Substitutions in a nanobody against a Sinobacterium DUF1508 domain-containing protein

Target sequence: MDNSISETITDNGKTLTIKVTENDQGWWLEIVSSNDNITNYEDAFESEQAALEEARAAVAECGVDSFFW

Starting nanobody: QVQLQESGGGLVQPGGSLRLSCIASGRLDSDYTMGWFRQVPGKERTFVSGIGLSYGRTYYVNSVKGRFTISRDRAKNTVYLQMNSLKPEDTAVYYCAAIDRRIGDEYWGQGTQVTVSS

Folding the sequences together gives this model.
Amino acid sequence: MDNSISETITDNGKTLTIKVTENDQGWWLEIVSSNDNITNYEDAFESEQAALEEARAAVAECGVDSFFW
Amino acid sequence: QVQLQESGGGLVQPGGSLRLSCIASGRLDSDYTMGWFRQVPGKERTFVSGIGLSYGRTYYVNSVKGRFTISRDRAKNTVYLQMNSLKPEDTAVYYCAAIDRRIGDEYWGQGTQVTVSS
Repeated sequence: MDNSISETITDNGKTLTIKVTENDQGWWLEIVSSNDNITNYEDAFESEQAALEEARAAVAECGVDSFFW
Repeated sequence: QVQLQESGGGLVQPGGSLRLSCIASGRLDSDYTMGWFRQVPGKERTFVSGIGLSYGRTYYVNSVKGRFTISRDRAKNTVYLQMNSLKPEDTAVYYCAAIDRRIGDEYWGQGTQVTVSS
């Protein structure tokens, strides 16, 4: 049974689902956009909080639109 | 000025594999995303996959996730798209792109045909 969490961020009708999942190699971050685009990170994070903080920082810096291709 | 050159397209049977390459000539700073879009005649060009040149982020449309893998060779200024488990609906012209969405810069290759047919 894996440990996972998700949260959403919505801006101007565009929604991101931030998923953080733990496995043997650490905490993995995936961002799913409401147009079904998927964003993955190449490296695992040391904690759930670190992954969530990166997701929030990326959205703040780049904007929700940057995850819609 | 940047020029993009695709290669690796071809004809393959369903379930087969192809590897696309895109070499960038010229300077791309780390703020670009390189990747592929595809176009079927009569339809708009649609996103397939991309990789951020500084961020360690990879992007996919859901329909190719798990079947296609994007990667890069920094030393060769090259991005690869490994396409496995190909389906007839993957048939399209694949265009390499380099995009900086902050400033609206876009560079496009000329396209390579991928055909998946029995």

The site comprises target strand residues Asp36 to Tyr41, loop residues including Glu42 and Trp69, and helical residues including Glu54, Ala58, Glu61 and Phe67. The nanobody's CDR2 and adjoining framework pair with the strand through backbone hydrogen bonds, while CDR1, CDR3 and other side chains gather around target Trp69.

All structures and binding outcomes here are computational predictions, and none comes from an assay. Numbering is sequential along each chain, and residues belong to the nanobody unless labelled as the target's. Each round is compared with the parent sequence, the best design up to that point.

Round 1, p.Thr33Ile, scores below the parent sequence. Both side chains at this CDR1 position rest against target Trp69, and Lys65 gains a hydrogen bond to target Asn40. These contacts do not explain the decline.

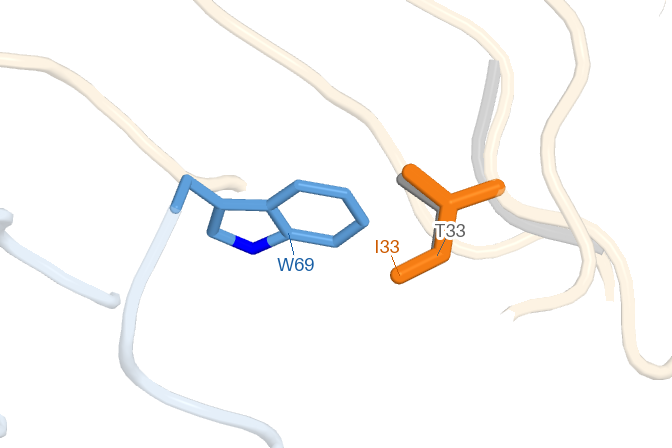
p.Thr33Ile beside target Trp69, with the old side chain gray, the new one orange and the target blue. Here and below, any dashes link polar atoms that lie close in one sampled model; a bond that most other predictions lack is treated as absent in the text.

Round 2, p.Tyr55Glu/p.Arg101Met, is predicted to impair binding severely. In CDR2, Tyr55 has no stable contact, whereas glutamate puts a negative charge near target Glu54. In CDR3, methionine gives up arginine's hydrogen bonds to the backbone of target Asp65 and Phe68 and its contacts with target Ser66 and Trp69. Repulsion is a plausible cause, but the two effects cannot be separated.

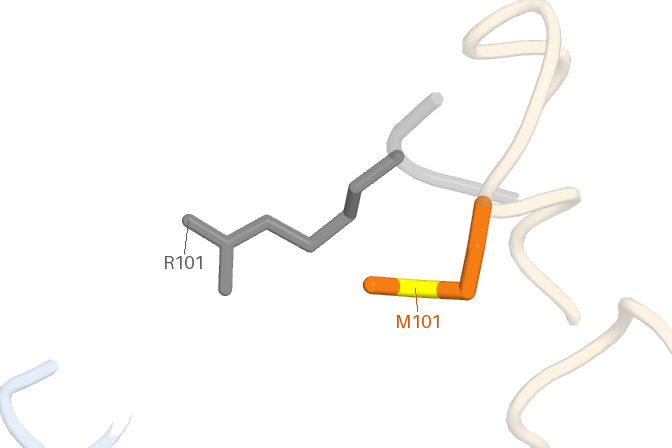
p.Arg101Met, with the old binder overlaid on the new pose and no target residue near enough to draw.

Round 3, p.Arg102Lys, scores about level with the parent sequence and is not kept. Neither basic residue at this CDR3 position engages the target consistently, and new hydrogen bonds from Tyr55 and Lys65 bring no evident benefit.

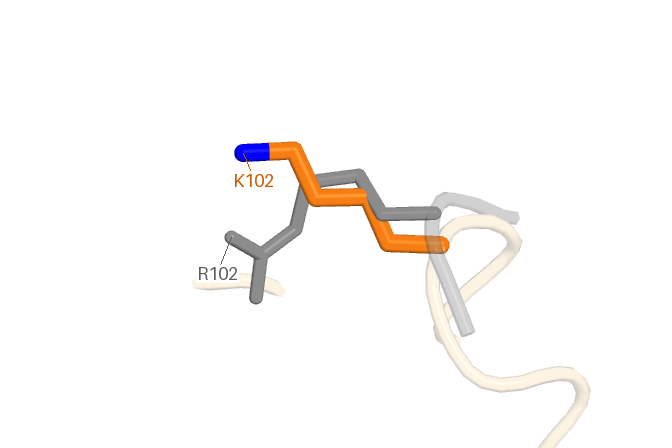
p.Arg102Lys, with no target residue near enough to draw.

Round 4, p.Thr58Tyr, is predicted to strengthen binding and becomes the parent sequence. This CDR2 position keeps its backbone pairing with target Asn40, and the ring adds contact with target Asn40 and Glu42. Tyr60 also settles against target Ile38 and Asn40, hydrogen bonding to the latter. Fuller coverage of the strand probably accounts for the gain.

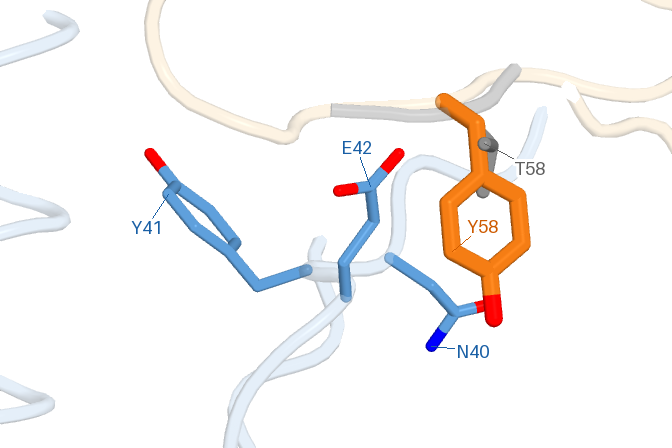
p.Thr58Tyr with target Asn40, Tyr41 and Glu42.

Round 5 applies p.Arg102Lys to the new parent sequence, and predicted binding is essentially unchanged. Again neither side chain holds a contact with the target, and arginine stays.

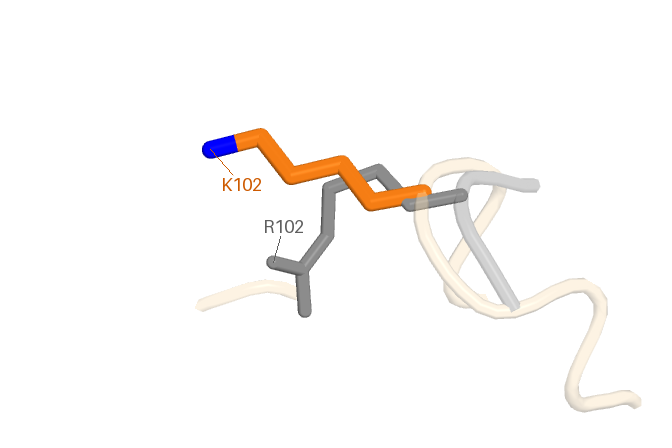
p.Arg102Lys on the Tyr58 background, with no target residue within drawing range.

Round 6, p.Arg57Ser, is far inferior by the score. Arg57 in CDR2 lies across target Thr39 and Tyr41, hydrogen bonds to that tyrosine and forms a salt bridge with target Glu54. Serine merely touches target Tyr41, apparently lacking the length and charge to link strand and helix.

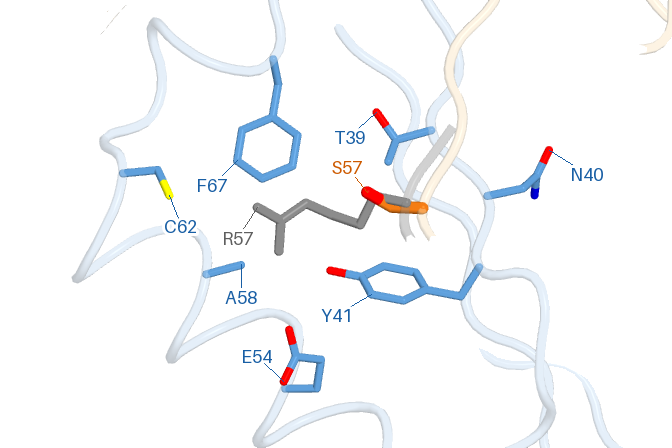
p.Arg57Ser among target residues including Thr39, Tyr41 and Glu54.

Round 7, p.Gly52Leu/p.Tyr55Arg, scores above the parent sequence, and both CDR2 substitutions are carried forward. Position 52 has no lasting target contact before or after, but Arg55 forms a salt bridge with target Glu61 that tyrosine cannot. Elsewhere, Phe37 meets target Trp69, Ile51 touches target Glu42, and Arg72 bridges to that same glutamate. Charge complementarity is a likely contributor, though leucine could help by shaping the loop.

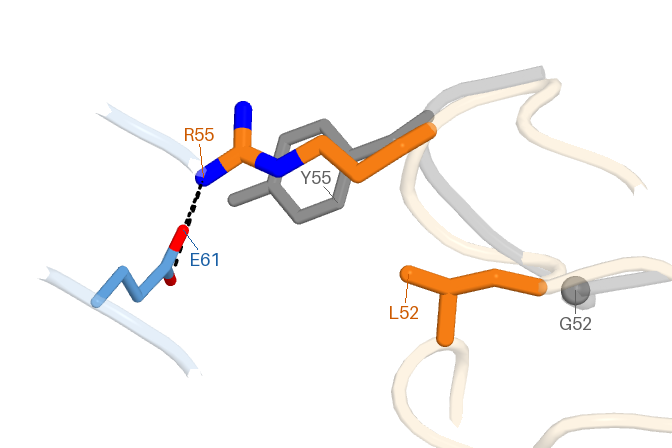
p.Gly52Leu/p.Tyr55Arg with target Glu61.

Round 8, p.Gly56Asp/p.Ile99Met, is predicted to weaken binding greatly. Asp56 in CDR2 retains glycine's backbone bond to target Glu42 and leans on that residue, but brings its carboxylate near target Asp43. Met99 in CDR3 only grazes target Trp69, which isoleucine contacts. The contacts gained by Phe37, Ile51 and Arg72 disappear. Repulsion and looser packing may both matter.

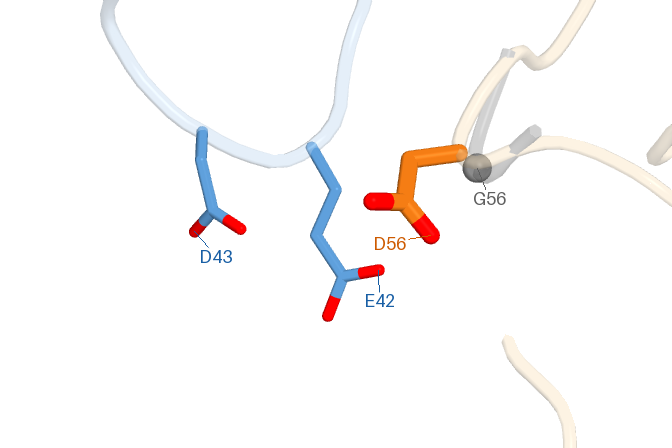
p.Gly56Asp with target Glu42 and Asp43.

Round 9, p.Tyr58His/p.Arg101Asp, is comparable to the parent sequence by the score and is not adopted. Histidine preserves the backbone bond and contact with target Asn40 and Glu42, but not target Tyr41. Aspartate loses all of Arg101's contacts, while Arg55 gains a salt bridge to target Glu54 and Asn62 gains hydrogen bonds. Arg101 thus seems dispensable here, although compensation is possible.

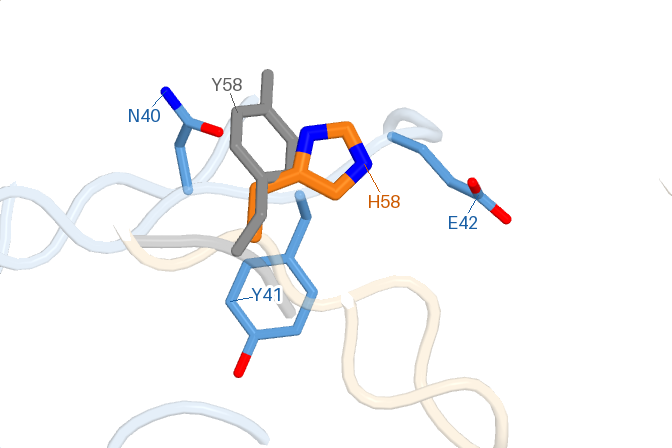
p.Tyr58His with target Asn40, Tyr41 and Glu42.

In round 10, p.Arg57Leu is predicted to impair binding. Leucine still covers target Thr39 and Tyr41 and reaches target Phe67, but forfeits the hydrogen bond and the salt bridge to target Glu54, even though Arg55 picks up that glutamate. Hydrophobic bulk appears to replace only part of what arginine supplies.

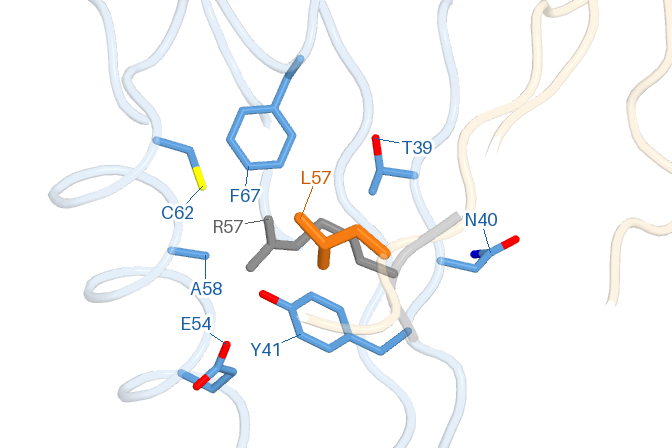
p.Arg57Leu among target residues including Thr39, Tyr41, Glu54 and Phe67.

Round 11, p.Gly56Leu, scores below the parent sequence. The backbone bond to target Glu42 survives, but leucine adds no contact, and Phe37, Ile51 and Arg72 lose theirs as in round 8. Since an uncharged replacement also costs something, the loop may need glycine's small size or backbone freedom.

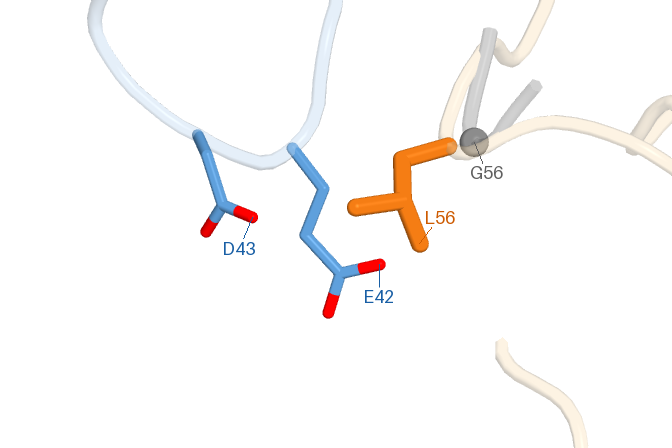
p.Gly56Leu with target Glu42 and Asp43.

Round 12, p.Ile51Ser/p.Tyr58Glu, scores far below the parent sequence. Serine drops this CDR2 isoleucine's contact with target Glu42. Glu58 keeps the backbone pairing, but exchanges the ring's packing for a negative charge beside that same glutamate, and Tyr60 loses its side-chain contacts. Lost coverage and repulsion are both plausible causes.

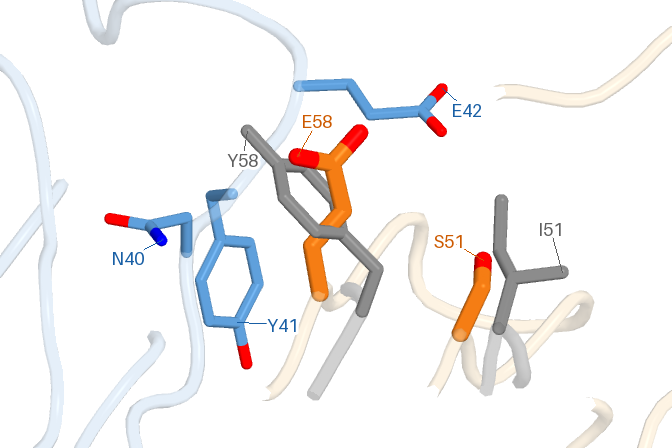
p.Ile51Ser/p.Tyr58Glu with target Asn40, Tyr41 and Glu42.

Round 13, p.Tyr58Leu, is superior by the score and becomes the parent sequence. Leucine matches tyrosine's backbone bond and its contacts with target Asn40, Tyr41 and Glu42. Tyr60 gives up its side-chain contacts, but Arg55 adds a salt bridge to target Glu54, Arg57 reaches target Ala58, and Val61 touches target Asn37. The smaller side chain may let CDR2 sit closer to the helix.

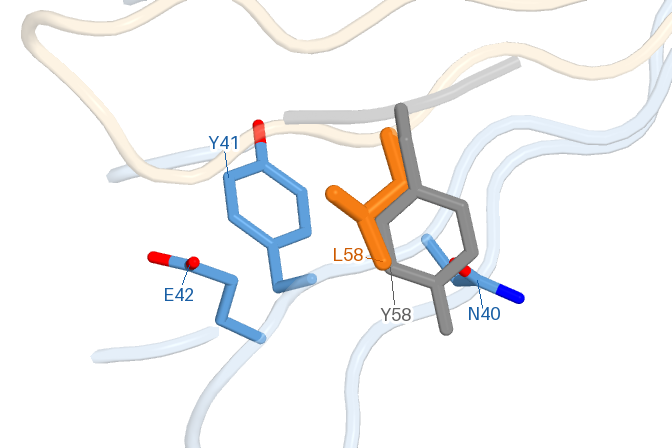
p.Tyr58Leu with target Asn40, Tyr41 and Glu42.

Round 14, p.Arg55His/p.Gly56Glu, is predicted to weaken binding. Histidine only brushes target Glu61, where arginine bridges both it and target Glu54. Glu56 loses glycine's backbone bond to target Glu42 and places a carboxylate beside it. Both changes make the loop more negative against an acidic surface, so either could be responsible.

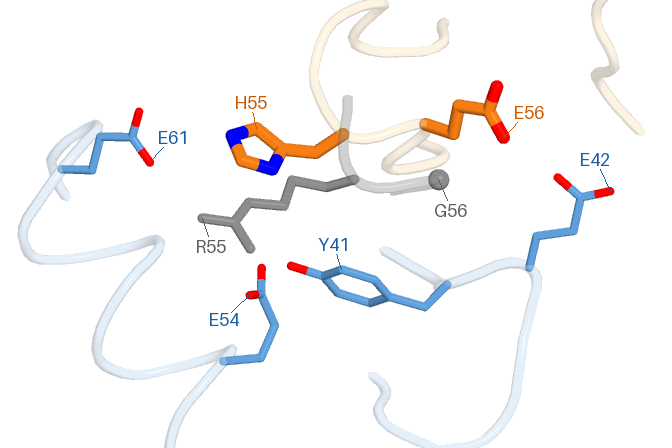
p.Arg55His/p.Gly56Glu with target Tyr41, Glu42, Glu54 and Glu61.

Round 15, p.Thr33Trp/p.Ile51Tyr, is inferior by the score. Trp33 contacts target Trp69 as threonine does, and Tyr51 replaces packing against target Glu42 with a hydrogen bond. Arg101 gains a salt bridge to target Glu61, but Val61 and Asn62 let go of target Asn37. The larger rings may shift the interface, with neither individually implicated.

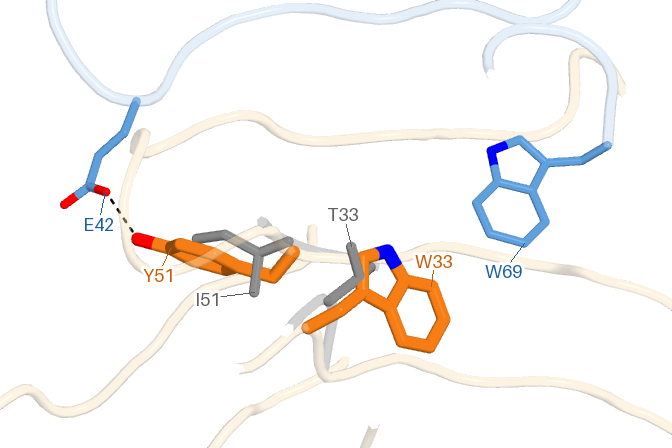
p.Thr33Trp/p.Ile51Tyr with target Glu42 and Trp69.

Round 16, p.Arg57Asn/p.Leu58Ile, scores below the parent sequence. Asparagine keeps the contact and hydrogen bond with target Tyr41 but no longer reaches target Thr39, Ala58 or Glu54. Isoleucine retains the backbone pairing yet lies against target Glu42 alone, and Gly56 loses its backbone bond. The result agrees with the earlier replacements of Arg57, though isoleucine may share the cost.

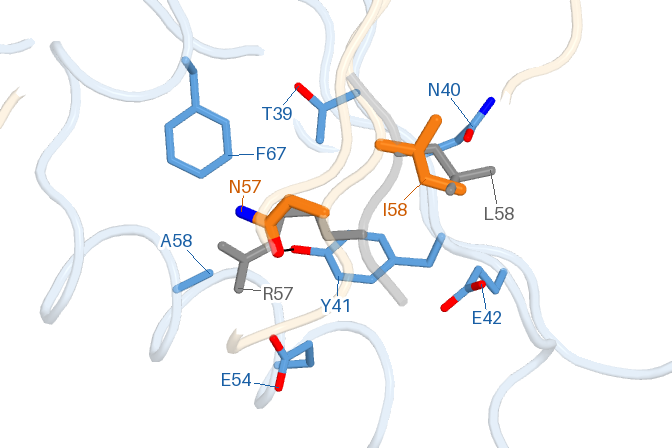
p.Arg57Asn/p.Leu58Ile among target residues including Thr39, Asn40, Tyr41, Glu42 and Glu54.

The best design is that of round 13, which carries p.Gly52Leu/p.Tyr55Arg/p.Thr58Leu relative to the start. It scores far above the starting nanobody, and its interface is predicted with confidence.

Final nanobody: QVQLQESGGGLVQPGGSLRLSCIASGRLDSDYTMGWFRQVPGKERTFVSGILLSRGRLYYVNSVKGRFTISRDRAKNTVYLQMNSLKPEDTAVYYCAAIDRRIGDEYWGQGTQVTVSS

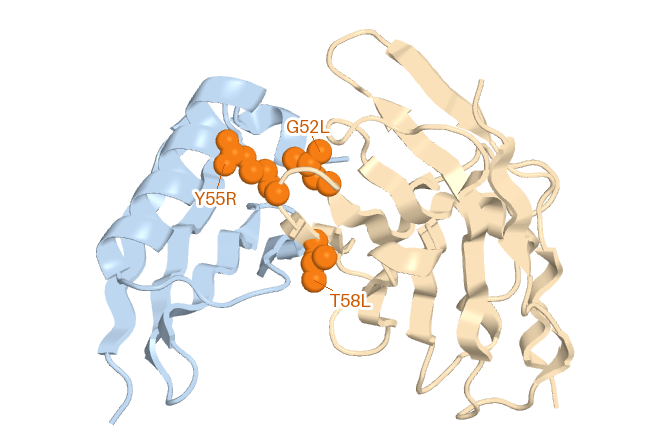
The final complex, with the target pale blue, the binder pale orange and the side chains that differ from the start as orange spheres.

The predictions favor a binder that pairs its backbone with target Ile38, Asn40 and Glu42 through positions 60, 58 and 56, and presents positive charge to the nearby glutamates. Arg57 has the clearest support, spanning target Thr39 and Tyr41 to reach target Glu54. Arg55 suits target Glu54 and Glu61, although it arrives together with Leu52, and Arg72 and Arg74 face target Glu42. Position 58 favors an uncharged side chain that covers the strand, with leucine ahead of tyrosine and tyrosine ahead of threonine. Position 56 does best as glycine, and Ile51 is worth retaining.

Target Trp69 is surrounded by Thr33, Phe37, Phe47, Tyr59 and Arg101, and neither design with a larger residue at 33 improves the prediction. Position 102 is indifferent to arginine or lysine. The predictions argue against replacing Arg57, adding a side chain at 56, or placing acidic residues at 55, 56 or 58, though each acidic variant is tested only alongside a second substitution.